The target was an AbrB/MazE/SpoVT family DNA-binding domain-containing protein from Bacillaceae, or possibly one domain of it.

Target sequence: MTVYKRRIYNNGQIAVPKKLQKQLNFNAGDLLFIYILDKSIIIKANHDNKDLNQCYLSGNRISIPKEIRNILGITSDTPLIMGITDDKNGIFIKIEI

Its site comprised a strand from Ile34 to Leu37 with Asp38 just beyond, a loop from His47 to Asn53, and a helix bearing Glu67, Ile68 and Ile71. The binder was a 63-residue minibinder.

Starting sequence: MRRRPRIIEIVDRDEPPALLRALLRRLRRRRRGRAAWSIELVEFEGRERYAIVIRYPDGDFAQ

All structures and binding outcomes described here were computed rather than measured. Each design was made from, and compared with, the current lead, initially the starting sequence. Substitutions, always in the binder, came in threes, so no single one's effect was isolated.

## Design 1: positions 9, 31 and 54

Upon Glu9Ser, Arg31Lys and Ile54Pro, the complex was predicted to form less readily. Binder Glu9 had rested against target Ile36, and binder Ile54 against target Glu67. The variant could not be placed reliably; proline, lacking a backbone NH, may have disrupted the third strand.

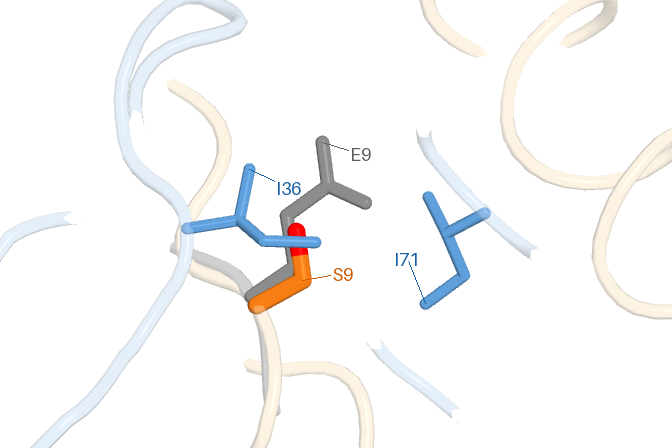
Glu9Ser is shown near target Ile36 and Ile71, with the old side chain gray, the new one orange and target residues blue. Here and below, any dashes link polar atoms that lie close in one sampled model; the text counts only contacts that most of the models share.

## Design 2: positions 5, 10 and 12

Applied to the starting binder, Pro5Arg, Ile10Arg and Asp12Val were predicted to be strongly detrimental to binding. The original residues had contacted target Asp51, Leu37 and Asp38, respectively. No dependable arrangement emerged, perhaps because a charge beside hydrophobic Leu37 outweighed any relief of repulsion near Asp38.

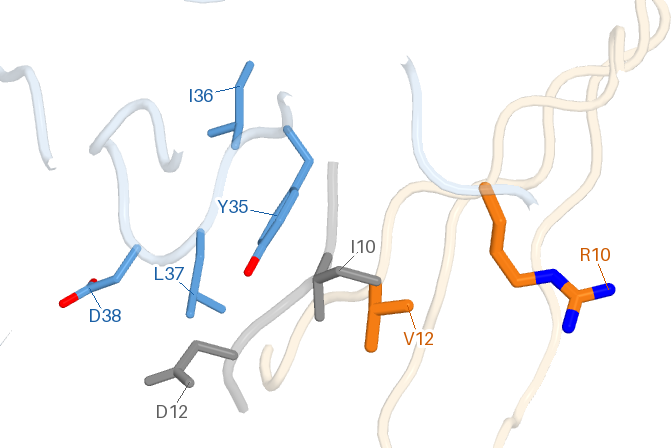
Ile10Arg and Asp12Val are overlaid on the earlier pose beside target Tyr35, Ile36, Leu37 and Asp38.

## Design 3: positions 7, 8 and 27

In the Ile7Val, Ile8Val and Leu27Val variant, the binder's predicted hold was weaker. Binder Ile7 and Ile8 had formed backbone hydrogen bonds with the target, while binder Leu27 met target Ile71. Shortening all three may have reduced hydrophobic packing, though the variant's placement was uncertain.

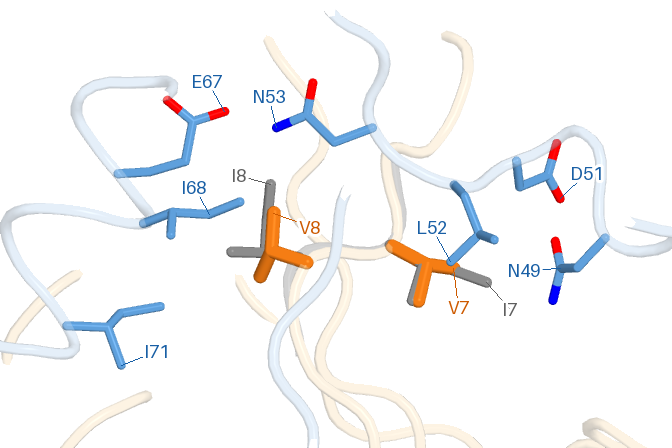
Ile7Val and Ile8Val appear with target Asp51, Leu52, Asn53 and Ile68.

## Design 4: positions 10, 11 and 30

Upon Ile10Leu, Val11Leu and Arg30Ala, the modelled complex formed more readily, making this the current lead. Binder Leu10 kept the backbone bond to target Ile36 but leaned on Tyr35 instead of Leu37; the other new residues made no lasting contact. Binder Arg49 now covered target Leu37 and formed a salt bridge with Asp38, possibly outweighing contacts lost by binder Glu43 and Ile54.

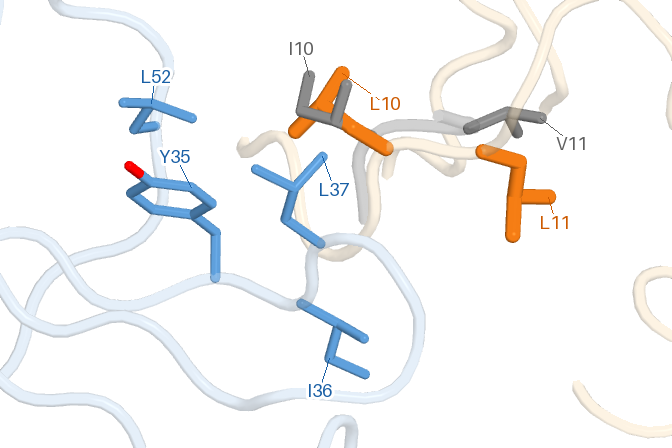
Ile10Leu and Val11Leu appear with target Tyr35, Ile36, Leu37 and Leu52.

## Design 5: positions 12, 23 and 26

Asp12Pro, Leu23Ala and Arg26Ala were predicted to benefit binding and were carried forward. Binder Pro12 grazed target Asp38, and position 26 lost its hydrogen bond to the backbone of target Asn70. Binder Arg25 replaced Leu27 against target Ile71, while binder Pro5 settled on target Asp51. Removing an acid near Asp38 or letting the binder's helix shift may have helped.

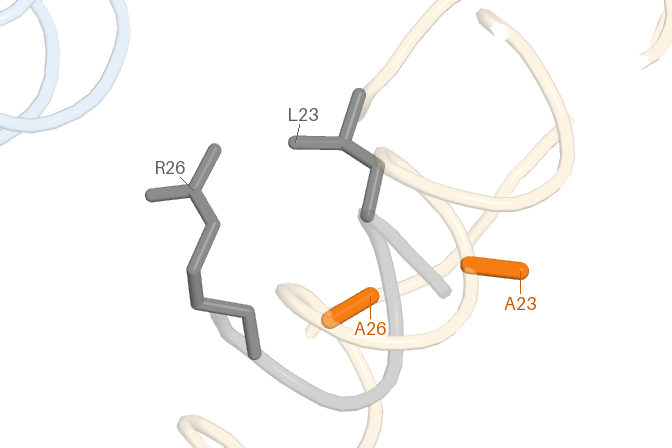
Arg26Ala and Leu23Ala are shown with the old binder overlaid on the new pose.

## Design 6: positions 7, 10 and 49

With Ile7Phe, Leu10Lys and Arg49Phe, the computed hold was much weaker, and no reliable complex emerged. Binder Ile7 had fitted against target Asp51 and Leu52, where a ring may have been too bulky. Binder Lys10 added charge to the pairing strand, and Phe49 could not retain the salt bridge to target Asp38.

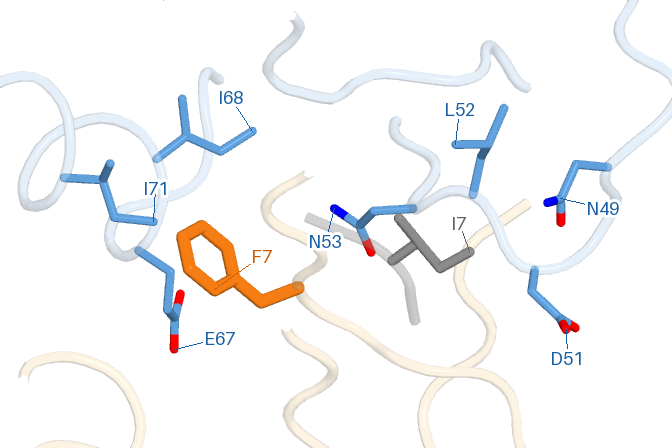
Ile7Phe is overlaid on the earlier pose near target Asn49, Asp51, Leu52 and Asn53.

## Design 7: positions 8, 10 and 63

Upon Ile8Leu, Leu10Phe and Gln63Met, the complex was predicted to form far less readily. Binder Ile8 and Leu10 had both bonded to the backbone of target Ile36, and binder Gln63 to that of target Lys66. Reshaped side chains may have disturbed strand pairing, but the new geometry was too uncertain to tell.

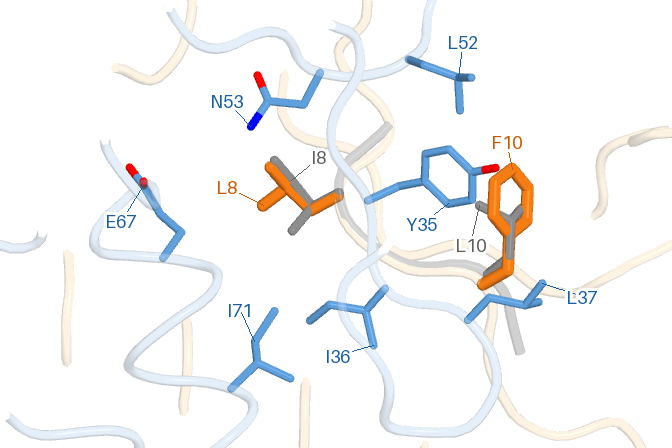
Ile8Leu and Leu10Phe appear with target Tyr35, Ile36, Leu37 and Asn53.

## Design 8: positions 5, 54 and 61

Applied to the current lead, Pro5His, Ile54Tyr and Phe61Asn were predicted to be highly detrimental. Binder His5 gained a hydrogen bond to target Asp51, but position 54 left target Glu67 and only brushed Ile71. Binder Asn61 lost the ring's contacts with target Leu31 and Gln54. The lost packing plausibly outweighed the polar gain.

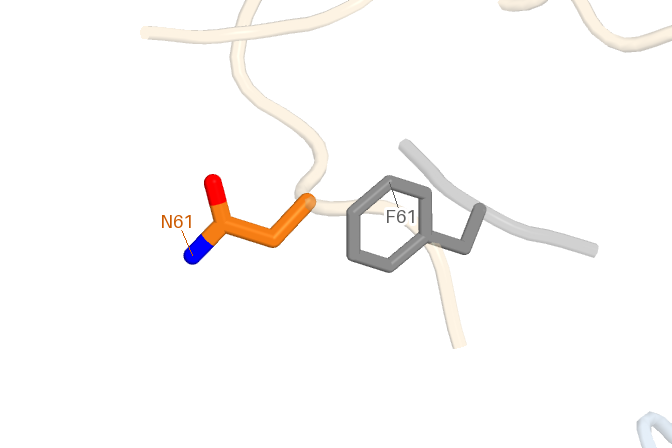
Phe61Asn is shown with the old binder overlaid on the new pose.

## Design 9: positions 5, 6 and 38

In the Pro5Ile, Arg6Phe and Ser38Arg variant, the predicted hold was far weaker. Binder Pro5 and Arg6 had lain against target Asp51 and Asn53, while binder Ser38 had no regular partner. Hydrophobic replacements may have suited that polar loop poorly, although no trustworthy structure showed how.

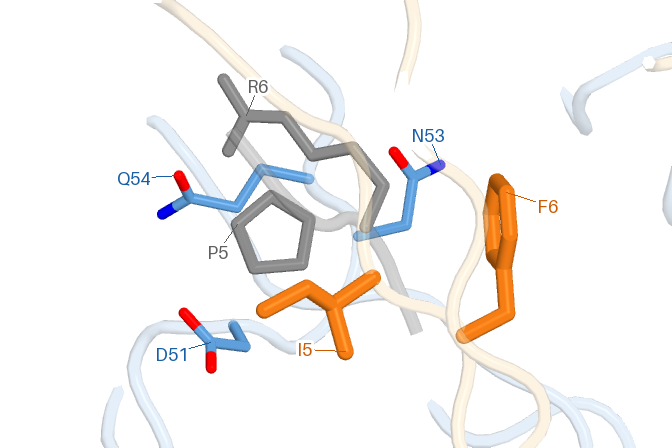
Arg6Phe and Pro5Ile are overlaid on the earlier pose beside target Asp51, Asn53 and Gln54.

## Design 10: positions 49, 61 and 63

Upon Arg49Trp, Phe61Thr and Gln63Met, the modelled complex formed less readily. Binder Trp49 still covered target Leu37 but had no charge to pair with Asp38. The binder's tail also released target Leu31, Gln54 and Lys66, so either loss could have contributed.

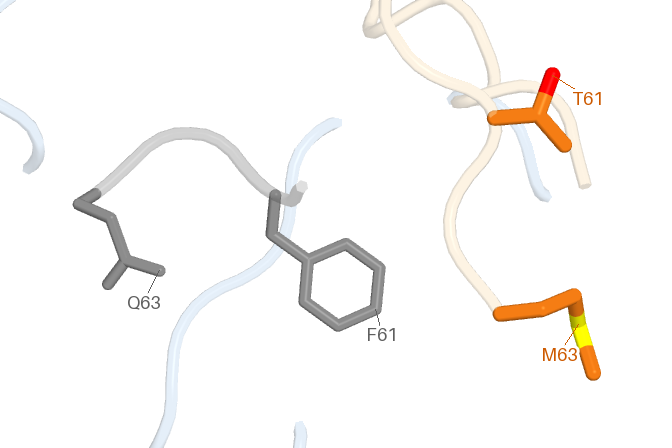
Gln63Met and Phe61Thr are shown with the old binder overlaid on the new pose.

## Design 11: positions 7, 12 and 42

Ile7Val, Pro12Glu and Val42Ile were predicted to harm binding greatly. Binder Val7 preserved isoleucine's contacts, and binder Ile42 skimmed target Asn49. Binder Glu12 brought a negative charge close to target Asp38, making repulsion the likeliest visible explanation.

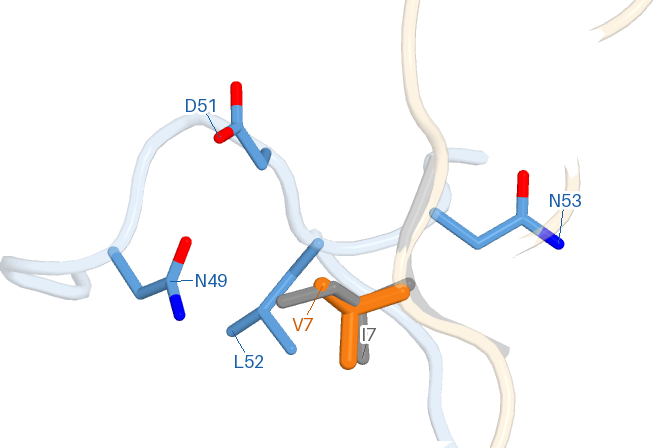
Ile7Val appears with target Asn49, Asp51, Leu52 and Asn53.

## Design 12: positions 8, 9 and 27

In the Ile8Phe, Glu9Ala and Leu27Ala variant, the predicted hold was much stronger, and it became the current lead. Binder Phe8 retained the bond to target Ile36 and contacts with Asn53 and Ile68, while also reaching Pro65 and Glu67. Binder Ala9 stayed on target Ile36, and binder Ala27 met target Glu67 and Ile71.

A broad ring and a smaller helix residue may together have allowed a closer fit. Binder Arg4 also gained a salt bridge to target Asp51, while binder Glu45 lost its bridge to target Lys44.

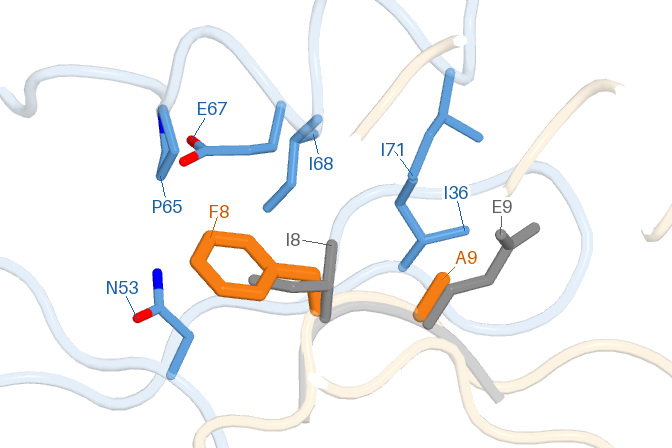
Ile8Phe and Glu9Ala appear with target Ile36, Asn53, Pro65, Glu67 and Ile68.

## Design 13: positions 5, 31 and 44

Upon Pro5Lys, Arg31Asp and Phe44Asn, the computed complex formed less readily. Binder Lys5 merely took over from Arg4 in pairing with target Asp51, and charge reversal at position 31 removed the salt bridge to target Glu67. Binder Phe44 had nestled among target Tyr35, Leu37, His47 and Leu52; asparagine only grazed this largely hydrophobic patch, probably adding to the loss.

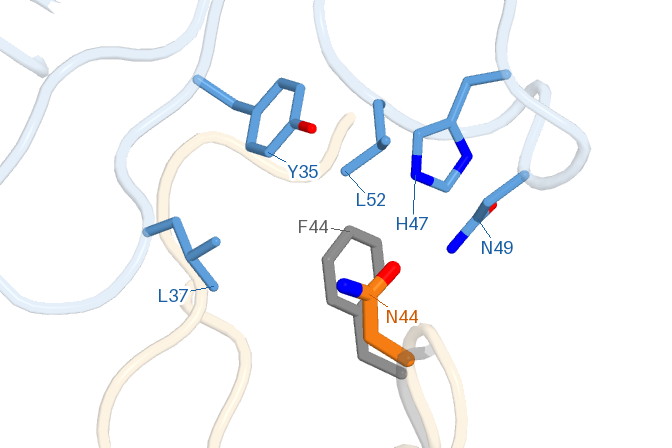
Phe44Asn appears with target Tyr35, Leu37, His47 and Leu52.

## Design 14: positions 7, 8 and 44

Applied together, Ile7Leu, Phe8Tyr and Phe44Asp were predicted to be severely detrimental. Binder Leu7 kept the existing contacts, but Tyr8 no longer reached target Pro65, and binder Asp44 retained only a glancing contact with target His47. Binder Leu10 moved against target Tyr35 and Leu52, apparently without compensating for the missing ring.

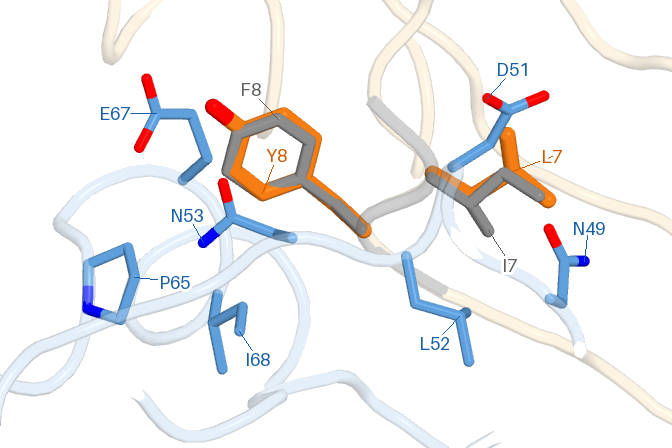
Phe8Tyr and Ile7Leu appear with target Asp51, Leu52, Asn53, Pro65 and Glu67.

## Design 15: positions 8, 27 and 31

With Phe8His, Ala27Trp and Arg31His, the modelled hold was much weaker. Binder His8 hydrogen-bonded to target Asn53 but lost Pro65. Binder Trp27 and His31 both touched target Glu67, yet the contact with target Ile71 and the salt bridge disappeared. Tryptophan may have wedged the helices apart, since binder Ala26 and Ala30 also lost contacts.

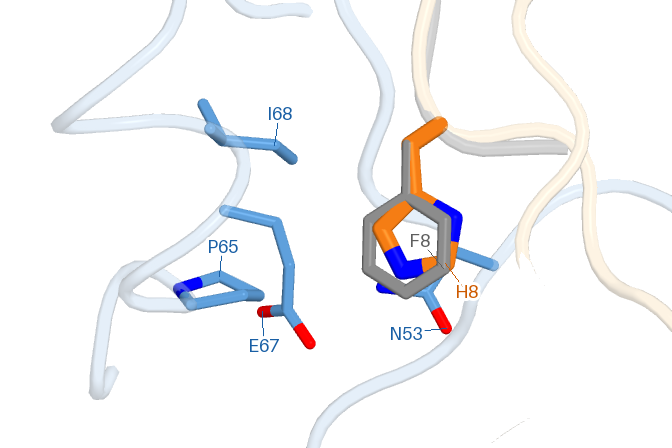
Phe8His appears with target Asn53, Pro65, Glu67 and Ile68.

## Design 16: positions 6, 27 and 31

Upon Arg6His, Ala27Ile and Arg31Asn, the complex was predicted to form far less readily. Binder His6 gained a hydrogen bond to target Asn53, but binder Ile27 and Asn31 disengaged from the target helix. The salt bridges to target Glu67 and Asp51 both vanished. Added bulk at position 27 and lost charge at 31 were again plausible causes.

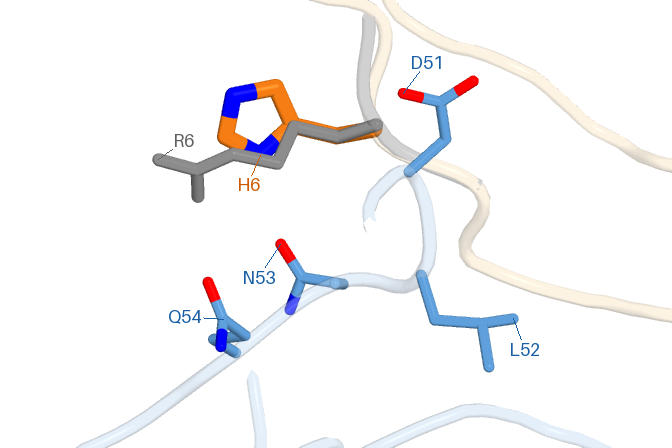
Arg6His appears with target Asp51, Leu52, Asn53 and Gln54.

## Design 17: positions 4, 8 and 12

Arg4Tyr, Phe8Val and Pro12Tyr were predicted to be very detrimental to binding. Binder Tyr4 let go of target Lys50 and Asp51, while binder Tyr12 stayed against target Asp38. Binder Val8 kept its backbone bond but fell short of target Asn53 and Pro65, suggesting that reduced packing compounded the lost salt bridge.

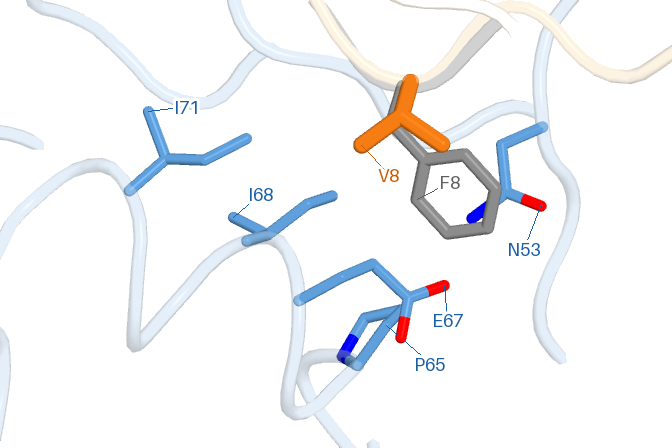
Phe8Val appears with target Asn53, Pro65, Glu67, Ile68 and Ile71.

## What the predictions favored

Design 12, which inherited the substitutions of designs 4 and 5, was the best overall and was predicted to bind far better than the start, with a confidently modelled interface.

Final sequence: MRRRPRIFALLPRDEPPALLRAALRAARRARRGRAAWSIELVEFEGRERYAIVIRYPDGDFAQ

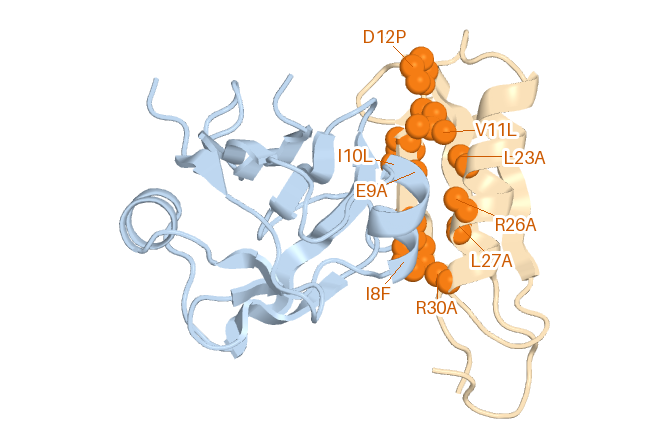
The final complex is shown with the target pale blue, the binder pale orange and side chains that differ from the start as orange spheres.

The predictions favored a binder strand at positions 7 to 10 whose backbone paired with target Ile36, Asp38, Asp51 and Asn53. Its preferred side chains appeared to be aliphatic at 7 and 10, with phenylalanine at 8 spanning target Asn53, Pro65, Glu67 and Ile68. Another ring, binder Phe44, covered target Tyr35, Leu37, His47 and Leu52, while alanines at binder positions 23, 26, 27 and 30 lay against the target helix. Around these, binder Arg4, Arg31 and Arg49 paired with target Asp51, Glu67 and Asp38, respectively.

As far as grouped substitutions could show, the predictions favored keeping those rings and positive charges, and avoiding an acid at binder position 12, a positive charge at 10, smaller or more polar residues at 8 and 44, and bulk at 27.